Scientist: The target is an HTH merR-type domain-containing protein from Lacticaseibacillus nasuensis, possibly just one domain of it.

Target sequence: MDRRFTEKLQDLDLSMGIGETSRVTGASQAQIRYWEKKGIITSFRREDGGNKRFNLNNVATIIFVQTMVEEGYTLAKAAALARQRLAQHDVIKHFIRERLQEYDETGTGVRANLGPLANDPGYDVVATIGEHVTIEKVKRAQEKG

Starting minibinder: ENPVLKALKEGREPTAKDFGISYLQDVVIVLKRVRDRLSEEDKEQIPALEIAIKILEALLDNN

Computed backbone of the complex, before any changes:
Amino acid sequence: MDRRFTEKLQDLDLSMGIGETSRVTGASQAQIRYWEKKGIITSFRREDGGNKRFNLNNVATIIFVQTMVEEGYTLAKAAALARQRLAQHDVIKHFIRERLQEYDETGTGVRANLGPLANDPGYDVVATIGEHVTIEKVKRAQEKG
Amino acid sequence: ENPVLKALKEGREPTAKDFGISYLQDVVIVLKRVRDRLSEEDKEQIPALEIAIKILEALLDNN
């Protein structure tokens, strides 16, 4: 019944054109084009060929780079930090994609089933993400799966 | 506040946690701005976006 978090997000088109990107980030369109030319972000086009589009990672990268440049860092330094930031997220995103099986909202946060333990497959790992993060081993007795 | 910028201003190297929090903060900003611009025609997609925002905010409150 419920779809995994990442599948639900994939149904939503979070990409945007350069005008919306400029409004969301506060960066000028000229800055965005320049940063793309420098390889800091990479736009794409849909299969129908329309205008350039920028995905969530591009838009978040633009916000970050603008913040660093406005604080006086060189574009080269800002870009290097942005790459480090994205690399950290890529590892976390891979973990979430592989392990986030189910989730439920609580009054104070999220309860997520991270799936089976490799060395004890009759159990799931359950994370409760609220004011604190706790991790529990939960037996899958009486379930089909 | 941006924890990467804070670390740099304090003269220390940003940690992996600083980068992770910084990323999540900016993603939440973008998602909220997208949500605020969705039309009535996109209403069936709003629940997934709200769930994503809530999960990310929960992660930020614990990190």

How does the binder sit?

Colleague: All structures and binding changes here are computed predictions, not lab measurements. The binder's second helix runs along the target, with Ser22, Tyr23 and Asp26 gathered around target Arg85. Its first helix lies against target Phe64, Met68, Glu71 and Tyr73, and its third reaches target Phe5, Leu12 and Tyr103.

Scientist: The starting design is our template, the best so far. Round one makes the replacements L8N, S22A and A52L. Leu8 rests on target Tyr73, Ser22 hydrogen-bonds to target Arg85, and Ala52 grazes target Leu9. Is the predicted effect enhancing, neutral or detrimental?

Colleague: Strongly detrimental, and no reliable pose emerges. Losing the serine hydroxyl or crowding position 52 could each contribute.

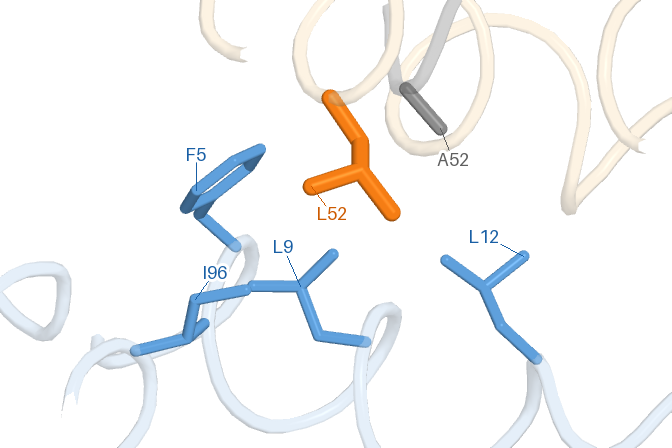
A52L near target Phe5, Leu9 and Leu12, with the old side chain gray, the new one orange and target residues blue. Only one of the repeated predictions is pictured each time, with dashes for its possible hydrogen bonds; some don't hold up in repeat predictions, and the text doesn't count them.

Scientist: Next come Y23E, L31A and A52S. Tyr23 hydrogen-bonds to target Asn57 and His89, Leu31 meets target Leu14, and Ala52 is near target Leu9. Is the binder predicted to bind better?

Colleague: No, far worse, and its placement is uncertain. Removing both an aromatic ring and a leucine plausibly sacrifices too much packing.

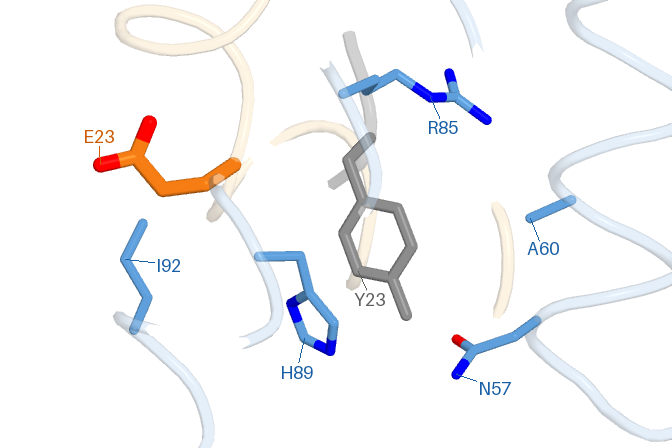
Y23E, overlaid on the earlier pose, near target Asn57, Arg85 and His89.

Scientist: Take L5E and L59R. Leu5 lies against target Met68 and Glu71, and Leu59 against target Ile129. Should this variant bind less well than the template?

Colleague: Yes, less well in the prediction. Glu5 loses target Met68 and sits beside the like-charged target Glu71, while Arg59 finds no lasting partner. Repulsion at position 5 is a reasonable suspect.

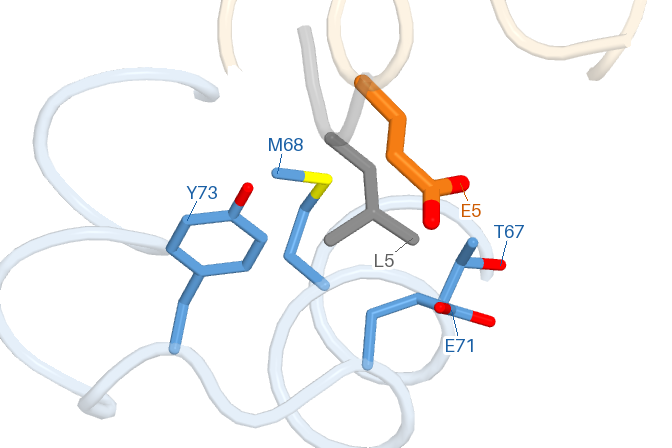
L5E near target Met68, Glu71 and Tyr73.

Scientist: With L31I and A48V, where Leu31 touches target Leu14 and Ala48 skims target Lys8 and Leu9, is modelled binding tighter or looser?

Colleague: About the same, so the template stays. Ile31 has no stable contact, while Val48 settles against target Lys8. These conservative changes may be minor, or may offset each other.

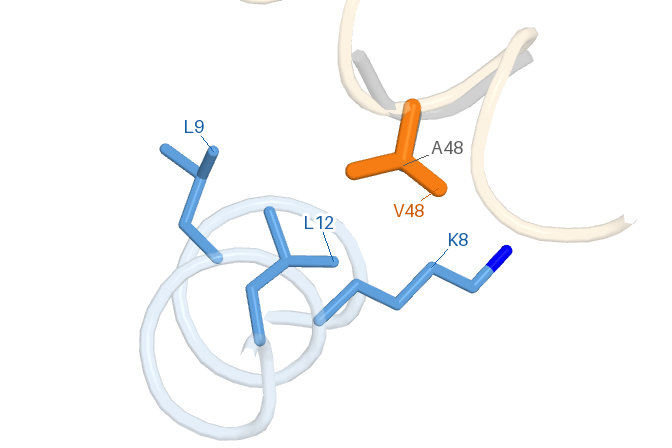
A48V near target Lys8, Leu9 and Leu12.

Scientist: Consider S22K, Y23V and N62Y. Ser22 bonds to target Arg85, Tyr23 to target Asn57 and His89, and Asn62 to the backbone of target Gly130. How would you classify the predicted effect?

Colleague: Strongly detrimental. Lys22 reaches target Phe64, Val23 lies against target Arg85 and His89, and Tyr62 finds target Ile135, but the old hydrogen bonds vanish. Packing alone apparently cannot replace them.

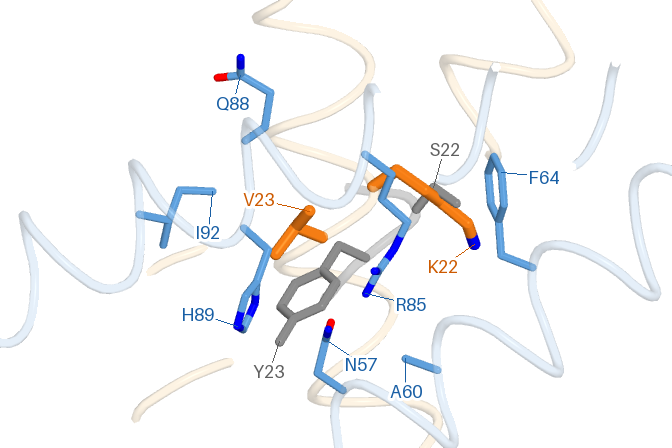
Y23V and S22K near target Asn57, Phe64, Arg85 and His89.

Scientist: Do Y23W, D26P and V34I improve predicted binding? Tyr23 rests on target Arg85 and His89, Asp26 forms a salt bridge with that arginine, and Val34 brushes target Leu14 and Met16.

Colleague: No, it is far worse, with no dependable pose. Proline removes the charge and lacks the backbone hydrogen a helix needs, making it a likely contributor.

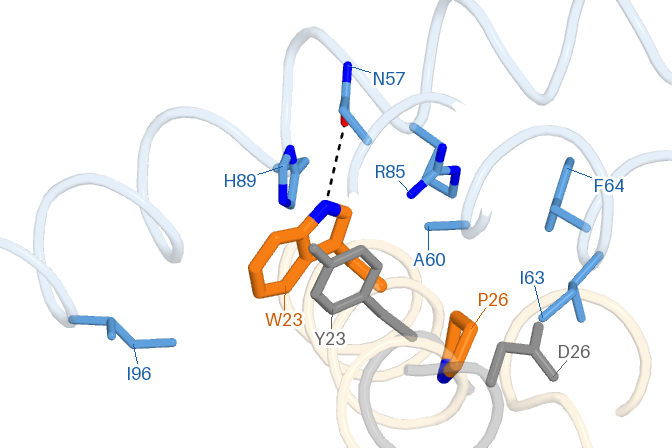
Y23W and D26P near target Asn57, Ile63 and Arg85.

Scientist: Now R37F and N62T. Arg37 pairs with target Glu20 but lies near target Arg23, and Asn62 bonds to target Gly130. Is binding expected to weaken?

Colleague: Yes, the prediction is weaker. Phe37 leans on target Arg23 and Val24, and Thr62 holds no contact. The lost salt bridge and hydrogen bond may outweigh any relief from repulsion.

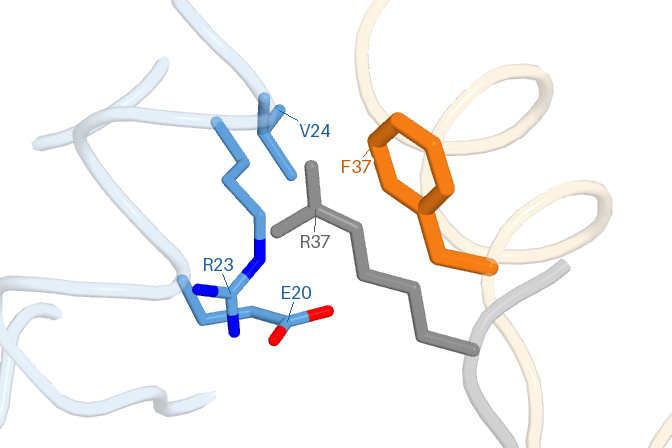
R37F near target Glu20, Arg23 and Val24.

Scientist: D26F and K54L replace the partners of target Arg85 and Glu105, respectively. Tighter or looser in the model?

Colleague: Much looser, and the binder cannot be placed with confidence. Neither hydrophobic side chain can form a salt bridge, and phenylalanine may also crowd its site.

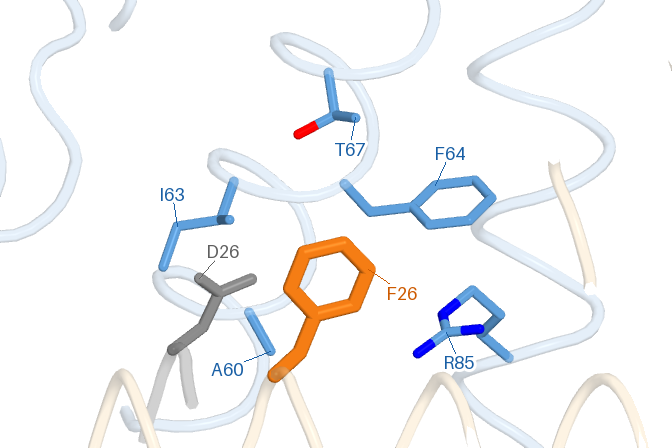
D26F near target Ile63, Phe64 and Arg85.

Scientist: What is the predicted effect of F19E, K54Y and I55F? Phe19 covers target Leu81, Gln84, Arg85 and Gln88, Lys54 pairs with target Glu105, and Ile55 touches target Phe5 and Tyr103.

Colleague: Detrimental. Glu19 hydrogen-bonds to target Gln84 but leaves Leu81, Tyr54 has no regular partner, and Phe55 keeps only target Phe5. The new bond probably fails to repay those losses.

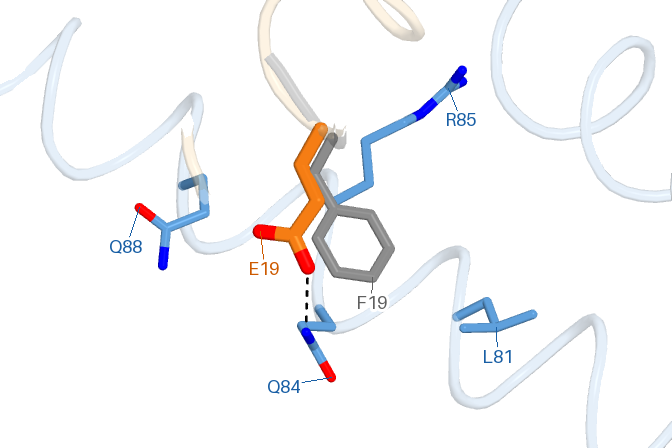
F19E near target Leu81, Gln84, Arg85 and Gln88.

Scientist: Ser22 bonds to target Arg85, and Leu31 meets target Leu14. Is binding predicted to be better with S22E and L31F?

Colleague: No, far worse, without a trustworthy pose. Glutamate might seem a natural partner for arginine, but both replacements add bulk where there may be little room.

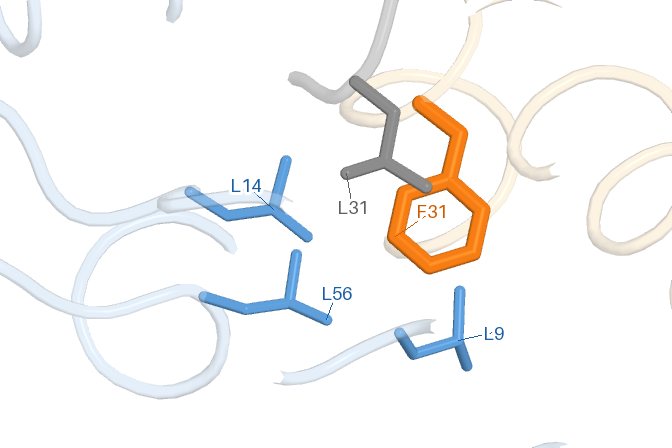
L31F near target Leu9, Leu14 and Leu56.

Scientist: I51T and L59E change third-helix residues resting on target Tyr103 and Ile129, respectively. Does modelled binding suffer?

Colleague: No, it improves, and this becomes the template. Neither new residue keeps a contact, though binder Val4 gains target Leu81 and the backbone of binder Ala16 bonds to target Gln88. The old contacts seem dispensable, but the gain has no clear explanation.

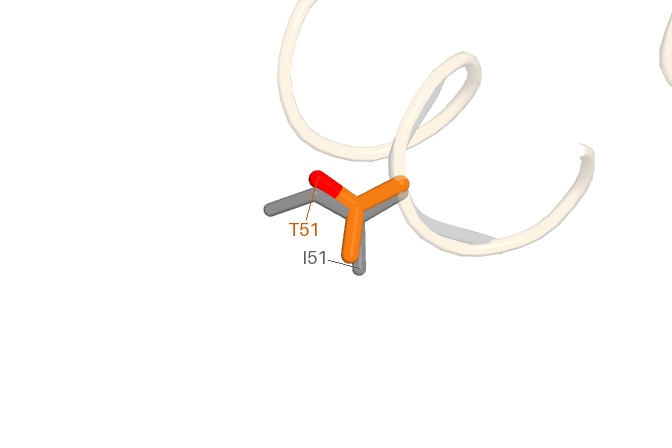
I51T, with the old binder overlaid on the new pose and no target residue close enough to draw.

Scientist: On that template come G20K and V30A. Gly20 just reaches target Gln88, and Val30 sits against target Leu56, Val59 and Ala60. Is the expected binding tighter or looser?

Colleague: Tighter, so both carry forward. Lys20 has no consistent partner and Ala30 touches only lightly. Binder Leu31 gains target Leu56 and binder Leu56 gains target Phe5, although the Ala16 bond and Tyr23's bond to target His89 disappear. Alanine may let the helix settle, or lysine may stabilize it better than glycine.

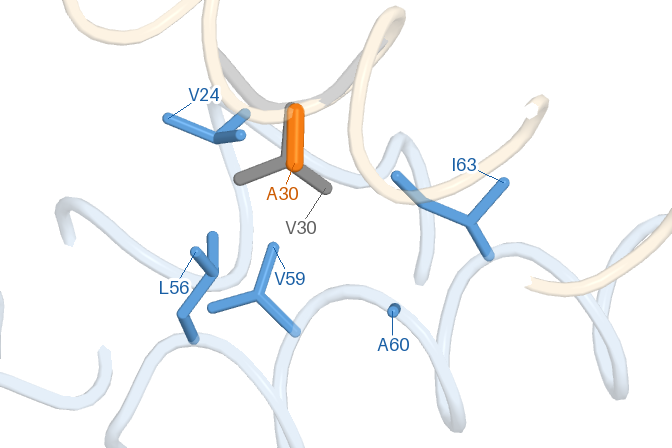
V30A near target Val24, Leu56, Val59 and Ile63.

Scientist: Classify the predicted effect of D26T, V27I and L31V. Asp26 pairs with target Arg85, Val27 grazes target Leu56 and Ala60, and Leu31 rests on that same leucine.

Colleague: Strongly detrimental. Thr26 hydrogen-bonds to target Arg85, Ile27 packs more fully, and Val31 keeps its partner. With so much contact retained, the missing charge at 26 is a plausible cause.

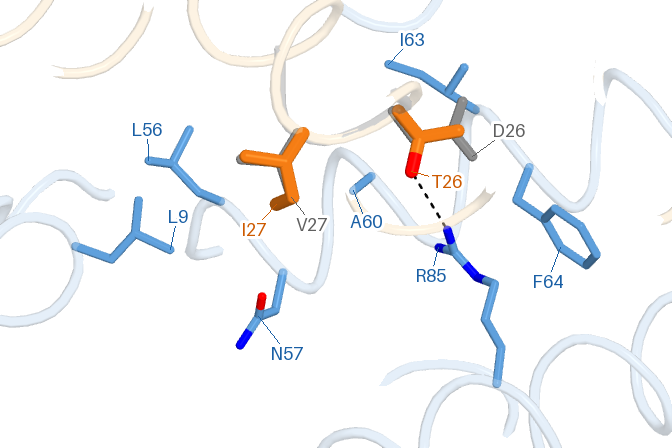
D26T and V27I near target Leu56, Ala60, Phe64 and Arg85.

Scientist: Next are P3A, V34I and L49Y. Pro3 has no stable contact, Val34 touches target Val24, and Leu49 touches target Leu12. Is predicted binding better?

Colleague: Yes, better, and all three enter the template. Ala3 stays free, Ile34 spans target Met16 and Val24, and Tyr49 lies on target Leu14. Binder Arg33 also gains a bond to the backbone of target Thr25. The larger side chains may fill this hydrophobic patch better, though their contributions cannot be separated.

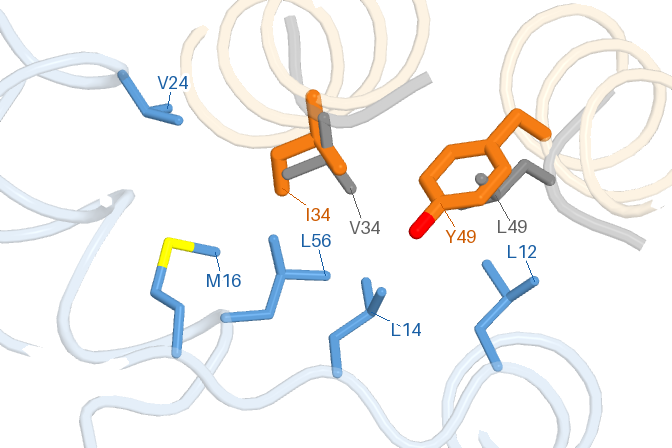
V34I and L49Y near target Leu12, Leu14, Met16 and Val24.

Scientist: A30G and Y49E alter Ala30, lightly touching target Val59 and its neighbors, and Tyr49, on target Leu14. Should the variant bind less well?

Colleague: Yes, it is predicted to be weaker. Gly30 makes only faint contact, Glu49 leaves target Leu14, and binder Asp26 packs less against target Arg85. Glycine may loosen the helix, and glutamate is a poor match for leucine.

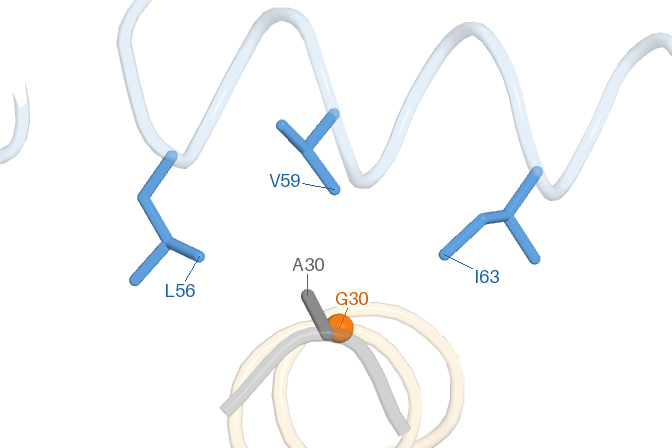
A30G near target Leu56, Val59 and Ile63.

Scientist: Take L5E, S22A and V27I together. Leu5 meets target Met68 and Glu71, Ser22 bonds to target Arg85, and Val27 touches target Leu56. Which way does computed binding move?

Colleague: It becomes much looser. Ile27 adds target Ala60, but Glu5 again faces the negative target Glu71, and Ala22 loses the bonds to target Arg85. Binder Asp26 also loses packing, suggesting a disturbance around that arginine.

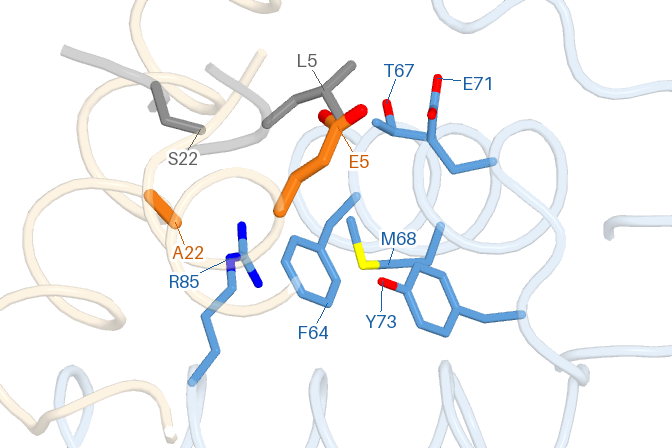
L5E and S22A near target Met68, Glu71 and Arg85.

Scientist: What effect is predicted for V4A and A30R? Val4 rests on target Phe64 and Leu81, while Ala30 skims target Val24, Leu56, Val59 and Ile63.

Colleague: A strongly detrimental one, leaving no credible pose. Arginine is probably too long and charged for that hydrophobic site, and trimming Val4 may add to the cost.

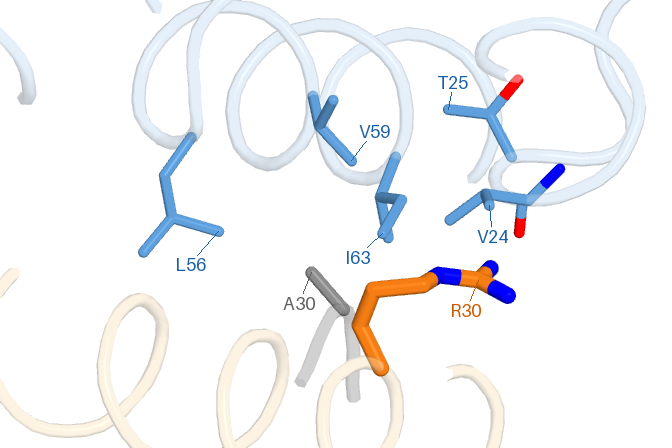
A30R, overlaid on the earlier pose, near target Val24, Leu56, Val59 and Ile63.

Scientist: Do K9Y and A52G give better modelled binding? Lys9 forms a salt bridge with target Glu71, and Ala52 brushes target Leu12.

Colleague: No, about the same, so neither is kept. Tyr9 hydrogen-bonds to target Glu71, perhaps standing in for the salt bridge, and Gly52 gives up only a marginal contact.

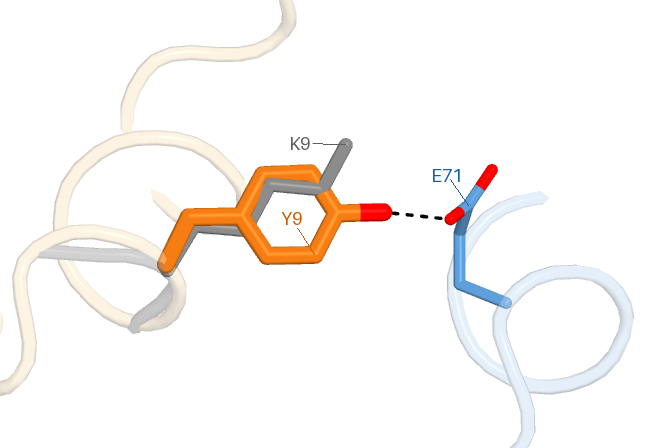
K9Y near target Glu71.

Scientist: Which design is best overall?

Colleague: The one carrying P3A, G20K, V30A, V34I, L49Y, I51T and L59E. Its interface is confidently modelled, and it is predicted to bind far better than the start.

Final sequence: ENAVLKALKEGREPTAKDFKISYLQDVVIALKRIRDRLSEEDKEQIPAYETAIKILEAELDNN

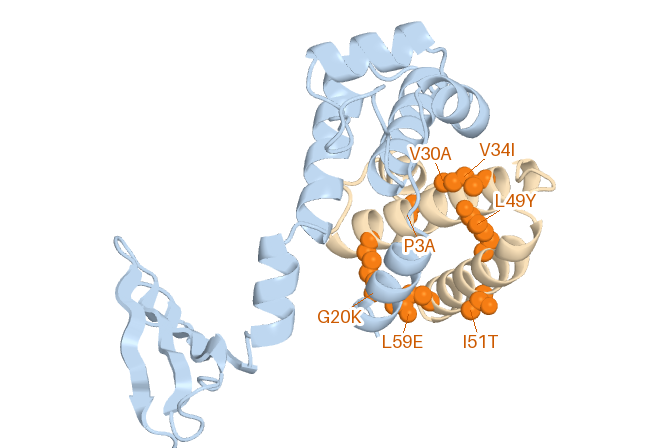
The final complex, with the target pale blue, the binder pale orange and side chains that differ from the start as orange spheres.

Scientist: So what does this target want from a binder?

Colleague: Replacements always came in groups, so single-position lessons are inferences. Above all, the predictions favor keeping the binder's cluster around target Arg85: a small hydroxyl at 22, tyrosine at 23 and a negative aspartate at 26. Every variant that altered one of these fared far worse.

They also favor hydrophobic binder residues at 4, 5 and 19, against target Phe64, Met68 and Leu81, and a hydrogen-bond donor at 9 for target Glu71. Further along, they favor small alanine at 30, leucine or isoleucine at 31, isoleucine at 34, tyrosine at 49 over target Leu14, and arginine at 37 for target Glu20. Binder positions 51 and 59 can be polar. The predictions argue against negative charge beside target Glu71, proline within the second helix, and either glycine or a long charged side chain at binder position 30.